# Shaping a minibinder against a NIPSNAP family protein

The target is a NIPSNAP family protein from Micrococcales, possibly a single domain of it.

Target sequence: MITCVVHYTIDPTELDAFEKFAREWIRLVTKHGGTHHGYFLPAEGASDQAEALFSFESLAAYEAYRERFGVDPEFIEADLIRDRSGCVIRYDRTFMRPLMQ

The site is largely helical. It includes a loop from Phe69 to Val71, nonpolar Pro73, Ile76 and Leu80, several charged residues, and nearby aromatic rings.

The starting design is a 65-residue minibinder: GNEYALPGETEEQKRLRVALVAELRASRSPKEVFLRFAKEHPHLAEHLGRVFKEFAKANGIPLGQ

Computed backbone of the complex, before any changes:
Amino acid sequence: MITCVVHYTIDPTELDAFEKFAREWIRLVTKHGGTHHGYFLPAEGASDQAEALFSFESLAAYEAYRERFGVDPEFIEADLIRDRSGCVIRYDRTFMRPLMQ
Amino acid sequence: GNEYALPGETEEQKRLRVALVAELRASRSPKEVFLRFAKEHPHLAEHLGRVFKEFAKANGIPLGQ
């Protein structure tokens, strides 16, 4: 089990578009064999930081999911929500071993 | 042309790949071009997607996340 942690810097004026993008991405991770633990949006403090956490059985399973990005039209539709709005300014990813009870 | 050709293409796959690549090169919105082709030719959407992925990689078009 491996967890991908995505840290987003977002445009706070485009939060509605980011939420729409995020809802599609939750479904798409699940469609492609992952478990999505949710998006975490600004509440108090920084207005432009968001996190997403999702897990796959292995890095190989994660890579199979990534192979669908340019191929499954639904991923491209979700990309366009992001691209047209500019809601994601930058992101990075960290792969972590989950410790869950 | 043979640009972005995939192994074992049928004549229909080749024809649509050539058409897709030509439109991708001419467009400022390549993701929208791909979506139109995939919707118009759903039986070939997987093939066209593999072609689009190679185009996106070669042209620095970010995909996902």

The binder's second helix lays Lys31, Glu32, Phe34 and Leu35 against the target's helical surface. Its third helix contributes Glu46, Phe52 and Lys53, and its tail ends in Gly64 and Gln65.

All structures here are modelled, and every gain or loss in binding is a computer's estimate, never a measurement. Each round changes the binder, starting from the best design so far, and is judged against that design.

## Round 1: p.Phe34Val and p.Gly49Glu

What happens when p.Phe34Val shrinks a side chain in the second helix and p.Gly49Glu adds one in the third? Computed binding goes down. Val34 keeps the target's Ile76 but loses Pro73, while Glu49 rests on Val71 and Pro73, which glycine hardly engaged. The binder's Glu46 also loses its salt bridge to Arg68. A carboxylate may suit that nonpolar surface poorly, though the two changes cannot be separated here.

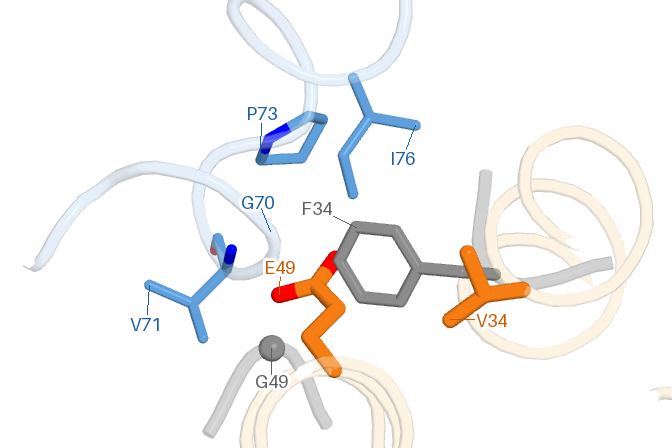
The changes p.Phe34Val and p.Gly49Glu near the target's Val71, Pro73 and Ile76, with old side chains gray, new ones orange and target residues blue. Each close-up shows one of several predicted models, with close polar atoms joined by dashes; the description keeps to bonds found in a majority of the models.

## Round 2: p.Leu35Arg

How does a positive charge fare in the second helix, with p.Leu35Arg? The variant is a poorer predicted binder. Leucine lay against the target's Pro73, Ile76 and Glu77. Arginine forms a salt bridge with Glu77, but leaves the other two and approaches the like-charged Arg84. The new charge pair apparently cannot repay the lost hydrophobic contact.

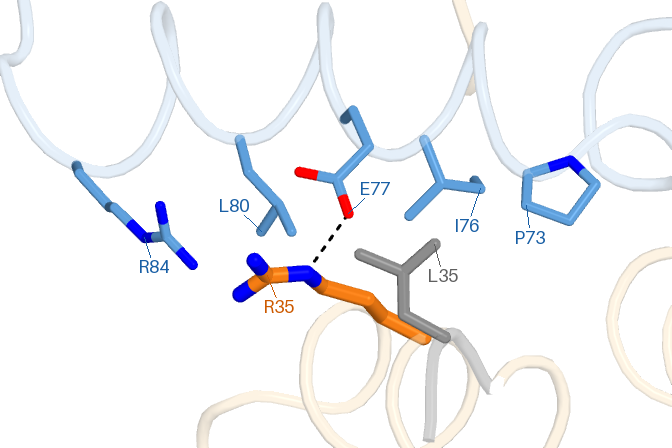
The change p.Leu35Arg beside the target's Pro73, Ile76, Glu77 and Arg84.

## Round 3: p.Lys31Asn and p.Gln65Trp

What follows from p.Lys31Asn in the second helix and p.Gln65Trp at the tail's tip? The pair is predicted to destabilize the complex severely, and no reliable binding arrangement emerges. Lys31 had paired with the target's Asp79 and Asp83, which short, neutral asparagine cannot do. Gln65 had hydrogen-bonded to Tyr62 and touched Phe69 and Tyr91. Lost charge or added bulk could be responsible.

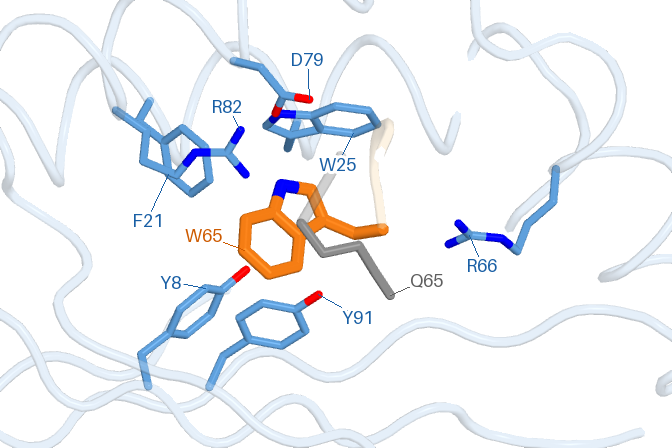
The change p.Gln65Trp with the target's Phe21, Trp25 and Tyr91.

## Round 4: p.Phe52Tyr and p.Gln65Arg

What about p.Phe52Tyr in the third helix, together with p.Gln65Arg? Computed binding falls sharply, and the model cannot place the binder with confidence. Phe52 had covered the target's Gly70 and Ile76, a largely nonpolar spot for a new hydroxyl. Arg65 brings positive charge to a region already holding the target's Arg66 and Arg82. Either might hurt.

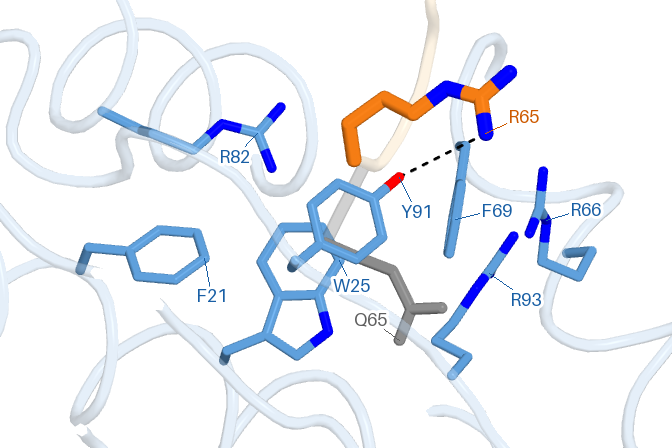
The change p.Gln65Arg with the target's Arg66, Arg82, Tyr91 and Arg93.

## Round 5: p.Leu35Glu

What does a negative charge do at position 35, with p.Leu35Glu? It is computed to be unfavorable. Glutamate gives up the target's Pro73 and Ile76 and sits beside the like-charged Glu77. Both charges have now lost the same nonpolar partners, which suggests that leucine's hydrophobic fit is what matters.

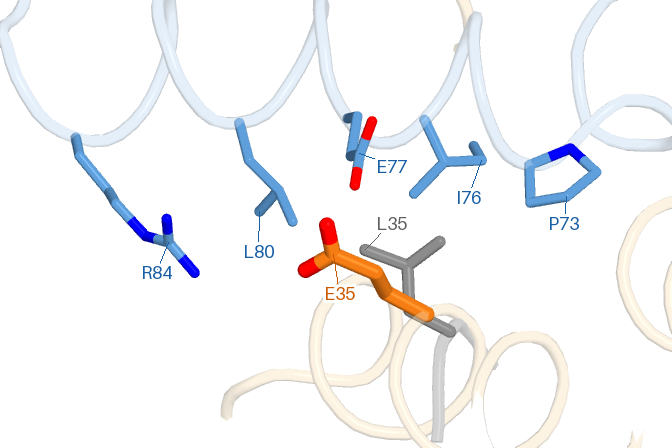
The change p.Leu35Glu beside the target's Pro73, Ile76 and Glu77.

## Round 6: p.Leu63Val

Does a shorter side chain in the tail, p.Leu63Val, make a difference? It is predicted to stabilize the complex. Leucine only brushed the target's surface around Phe69, Gly70 and Ile76, whereas valine settles onto Phe69 and Gly70. Its compact, branched shape probably fits this loop more closely. Val63 is carried forward.

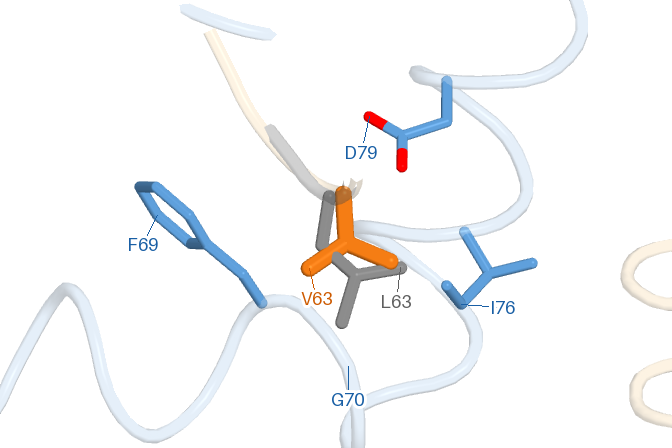
The change p.Leu63Val with the target's Phe69, Gly70, Ile76 and Asp79.

## Round 7: p.Glu32Tyr and p.Phe52Ile

What if p.Glu32Tyr adds a ring to the second helix while p.Phe52Ile removes one from the third? The combination is predicted to be very harmful, leaving no trustworthy model of the complex. Glu32 had touched the target's Leu80 and paired with Arg84, a salt bridge tyrosine cannot form. Isoleucine lacks the flat face that Phe52 presented to Gly70 and Ile76. Their shares of the loss are unknown.

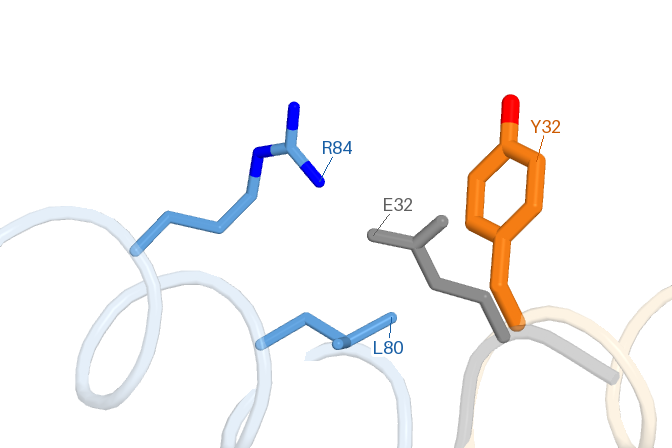
The change p.Glu32Tyr beside the target's Leu80 and Arg84.

## Round 8: p.Ser29Glu and p.Lys53Tyr

Where do p.Ser29Glu, in a loop, and p.Lys53Tyr, in the third helix, take the design? Computed binding drops. Position 29 has no consistent contact with the target before or after. Lys53 had touched the target's Val71 and held Glu67 through a salt bridge and a backbone hydrogen bond. Tyrosine trades these for contact with Phe69 and Gly70, and the binder's Glu46 loses Arg68. The missing polar links are a plausible cause, though neither change is isolated.

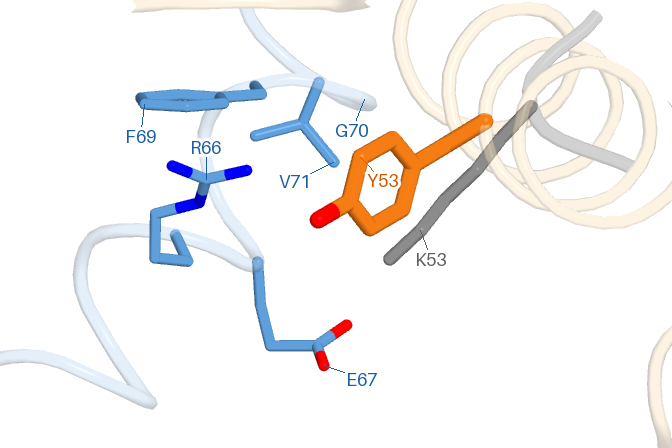
The change p.Lys53Tyr with the target's Glu67, Phe69, Gly70 and Val71.

## Round 9: p.Phe34Trp and p.Leu35Phe

How does the second helix respond to larger side chains, p.Phe34Trp and p.Leu35Phe? The result is a much poorer predicted binder. Trp34 keeps the target's Ile76 but loses Pro73, and Phe35 exchanges Ile76 for Leu80. The binder's Phe52 also leaves Ile76, and its Val63 leaves Gly70. The added bulk may be prying neighboring contacts apart.

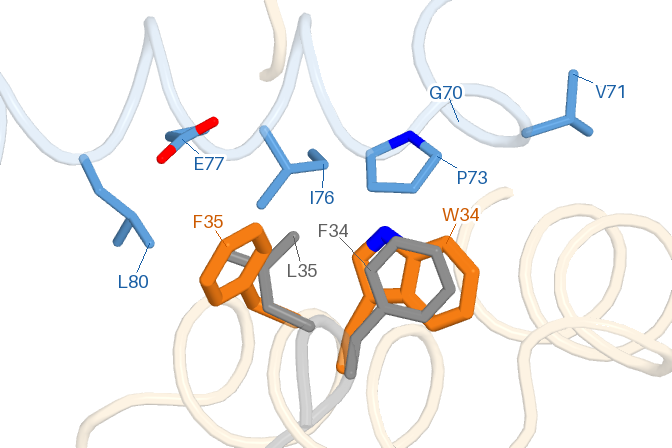
The changes p.Phe34Trp and p.Leu35Phe with the target's Pro73, Ile76 and Leu80.

## Round 10: p.Val63Met and p.Gln65Tyr

And larger side chains in the tail, p.Val63Met and p.Gln65Tyr? Together they are computed to be unfavorable. Met63 adds the target's Ile76 to valine's contacts. The new tyrosine leaves Phe69, reaches Tyr8, Phe21 and Trp25, and hydrogen-bonds to Arg82. However, the binder's Gly64 loses its backbone hydrogen bond to Arg82, and its Lys53 leaves Val71. The richer contacts do not explain the decline, although a displaced tail might.

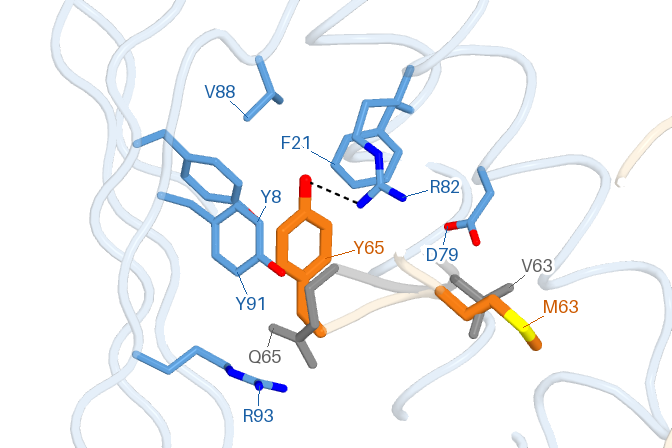
The changes p.Val63Met and p.Gln65Tyr with the target's Tyr8, Phe21, Arg82 and Tyr91.

## Round 11: p.Phe52Tyr

What does p.Phe52Tyr do on its own? It is predicted to destabilize the complex greatly. Phenylalanine sat firmly on the target's Gly70 and Ile76, and tyrosine merely grazes them. There seems to be no room or bonding partner for the hydroxyl. This change could by itself account for much of the loss in round 4.

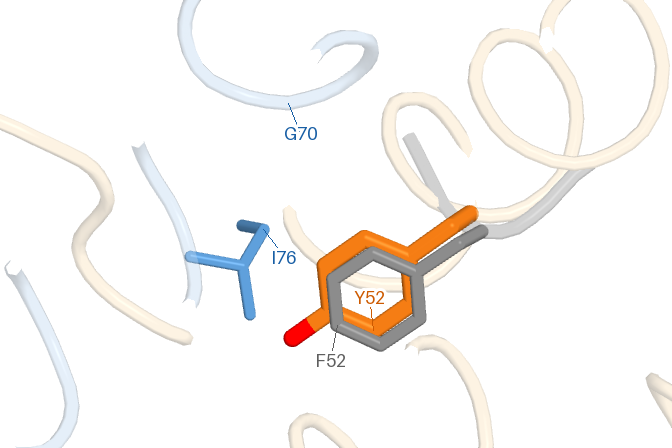
The change p.Phe52Tyr beside the target's Gly70 and Ile76.

## Round 12: p.Phe34Val and p.Ala45Val

What happens when p.Phe34Val is paired with p.Ala45Val in the third helix? Computed binding goes up. Val34 again keeps the target's Ile76 and releases Pro73. This time Pro73 is covered by Val45, where alanine made no lasting contact, and the binder's Lys53 gains a hydrogen bond to the backbone of Phe69. Compared with round 1, this suggests that Val34's value depends on its company, with a nonpolar cover suiting the proline. Both changes are kept.

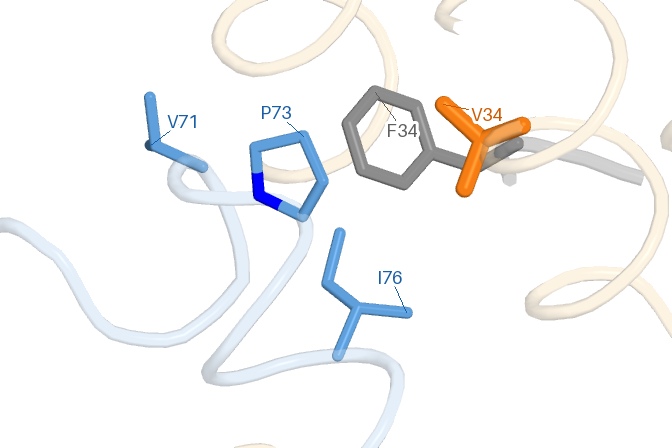
The change p.Phe34Val with the target's Val71, Pro73 and Ile76.

## Round 13: p.Glu46Phe and p.Phe52Trp

How do p.Glu46Phe and p.Phe52Trp sit in the third helix? They are computed to be strongly unfavorable. Phe46 touches the target's Val71 but forfeits the salt bridge to Arg68. Trp52 still meets Gly70, while the binder's Lys53 loses Val71 and its hydrogen bonds to the backbone of Glu67 and Phe69. The large rings may shift the helix away from the target's loop.

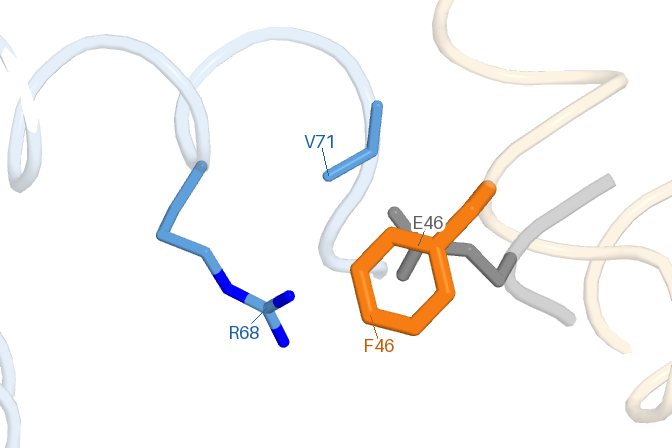
The change p.Glu46Phe beside the target's Arg68 and Val71.

## Round 14: p.Pro62Asn and p.Gln65Val

What comes of p.Pro62Asn and p.Gln65Val, both in the tail? They yield a better predicted binder. Asn62, like the proline, only skims the target near Asp79 and Arg82. Gln65 had been touching the target's Trp25, Phe69 and Tyr91. Valine nestles among Phe21, Trp25 and Tyr91, and its backbone hydrogen-bonds to Arg66. A small hydrophobic group plausibly suits this aromatic pocket, though removing proline may also free the tail. Both changes go forward.

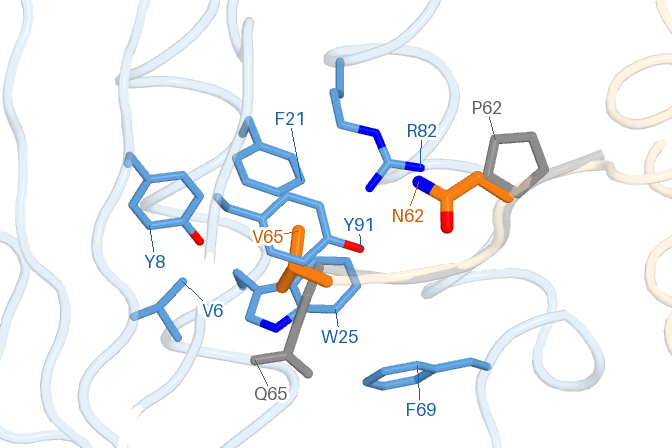
The changes p.Pro62Asn and p.Gln65Val with the target's Phe21, Trp25, Arg82 and Tyr91.

## Round 15: p.Val34Phe and p.Gly64Gln

What if p.Val34Phe restores the original ring while p.Gly64Gln adds a side chain to the tail? The pair is predicted to be very harmful. Phe34 regains the target's Pro73. Gln64 leans on Arg82 and Tyr91, keeping glycine's backbone hydrogen bond to Arg82 but losing the one to Asp79. The binder's Phe52 also slips off Gly70. The tail may need glycine's flexibility, or Phe34 may now crowd Val45.

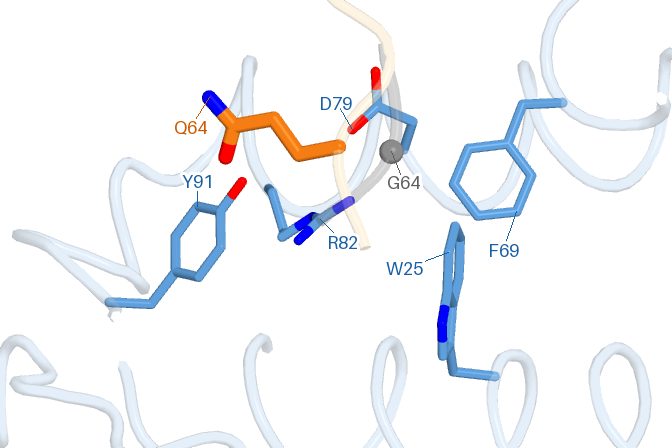
The change p.Gly64Gln with the target's Asp79, Arg82 and Tyr91.

## Round 16: p.Glu32Ala and p.Leu35Tyr

How does the second helix fare with p.Glu32Ala and p.Leu35Tyr? Computed binding falls steeply. Ala32 scarcely reaches the target's Leu80 and cannot pair with Arg84. Tyr35 hydrogen-bonds to Glu77 but loses Ile76, as every replacement for this leucine has. The binder's Lys31 leaves Ile76 too, and its Phe52 leaves Gly70. Both changes could contribute.

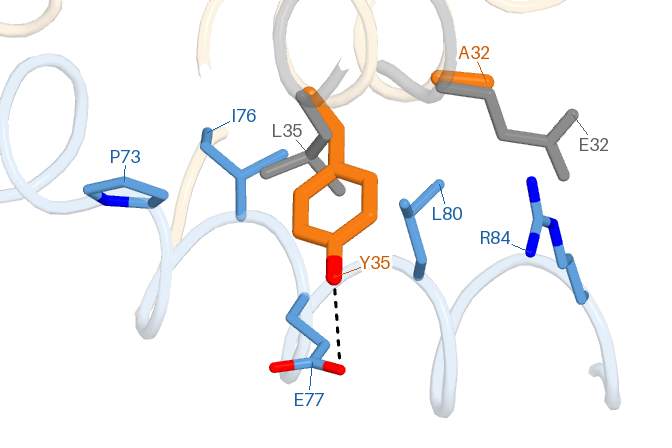
The changes p.Glu32Ala and p.Leu35Tyr with the target's Ile76, Glu77, Leu80 and Arg84.

## What this target wants from a binder

The best design overall comes from round 14 and carries p.Phe34Val, p.Ala45Val, p.Pro62Asn, p.Leu63Val and p.Gln65Val. It is a far better predicted binder than the start, with a confidently modelled interface.

Final sequence: GNEYALPGETEEQKRLRVALVAELRASRSPKEVVLRFAKEHPHLVEHLGRVFKEFAKANGINVGV

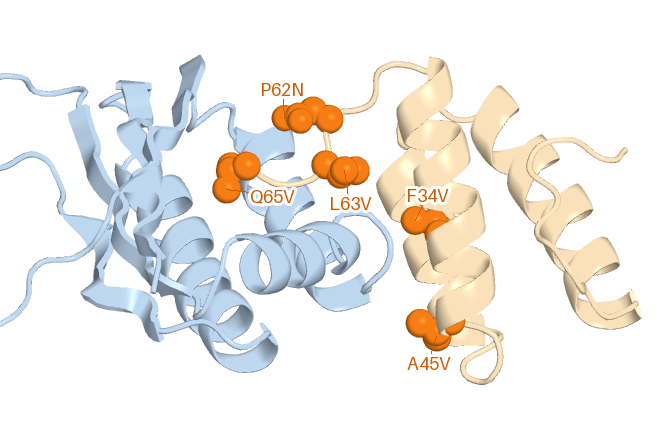
The final complex, with the target pale blue, the binder pale orange and side chains that differ from the start as orange spheres.

The predictions favor a closely fitted hydrophobic center. The binder's Phe52 covers the target's Gly70 and Ile76, and its Leu35 spans Pro73 and Ile76. Single changes support keeping both. Val34 and Val45, favored as a pair, share Ile76 and Pro73 between them.

In the tail, the predictions favor small residues: Val63 on the target's Phe69 and Gly70, Gly64 with its backbone bonded to Asp79 and Arg82, and Val65 among Phe21, Trp25 and Tyr91. Only Val63 was tested alone, and Val65 arrived with Asn62.

Around the edge, the favored design keeps Lys31 paired with the target's Asp79 and Asp83, Glu32 with Arg84, and Glu46 with Arg68, while Lys53 bonds to the backbone of Arg66, Glu67 and Phe69. Every variant replacing one of these lowered computed binding, though always alongside another change.

The predictions argue against either charge at binder position 35, a hydroxyl at 52 and, less certainly, extra bulk at 34, 35 or in the tail. They favor compact nonpolar side chains that fit the surface while leaving the surrounding polar links intact.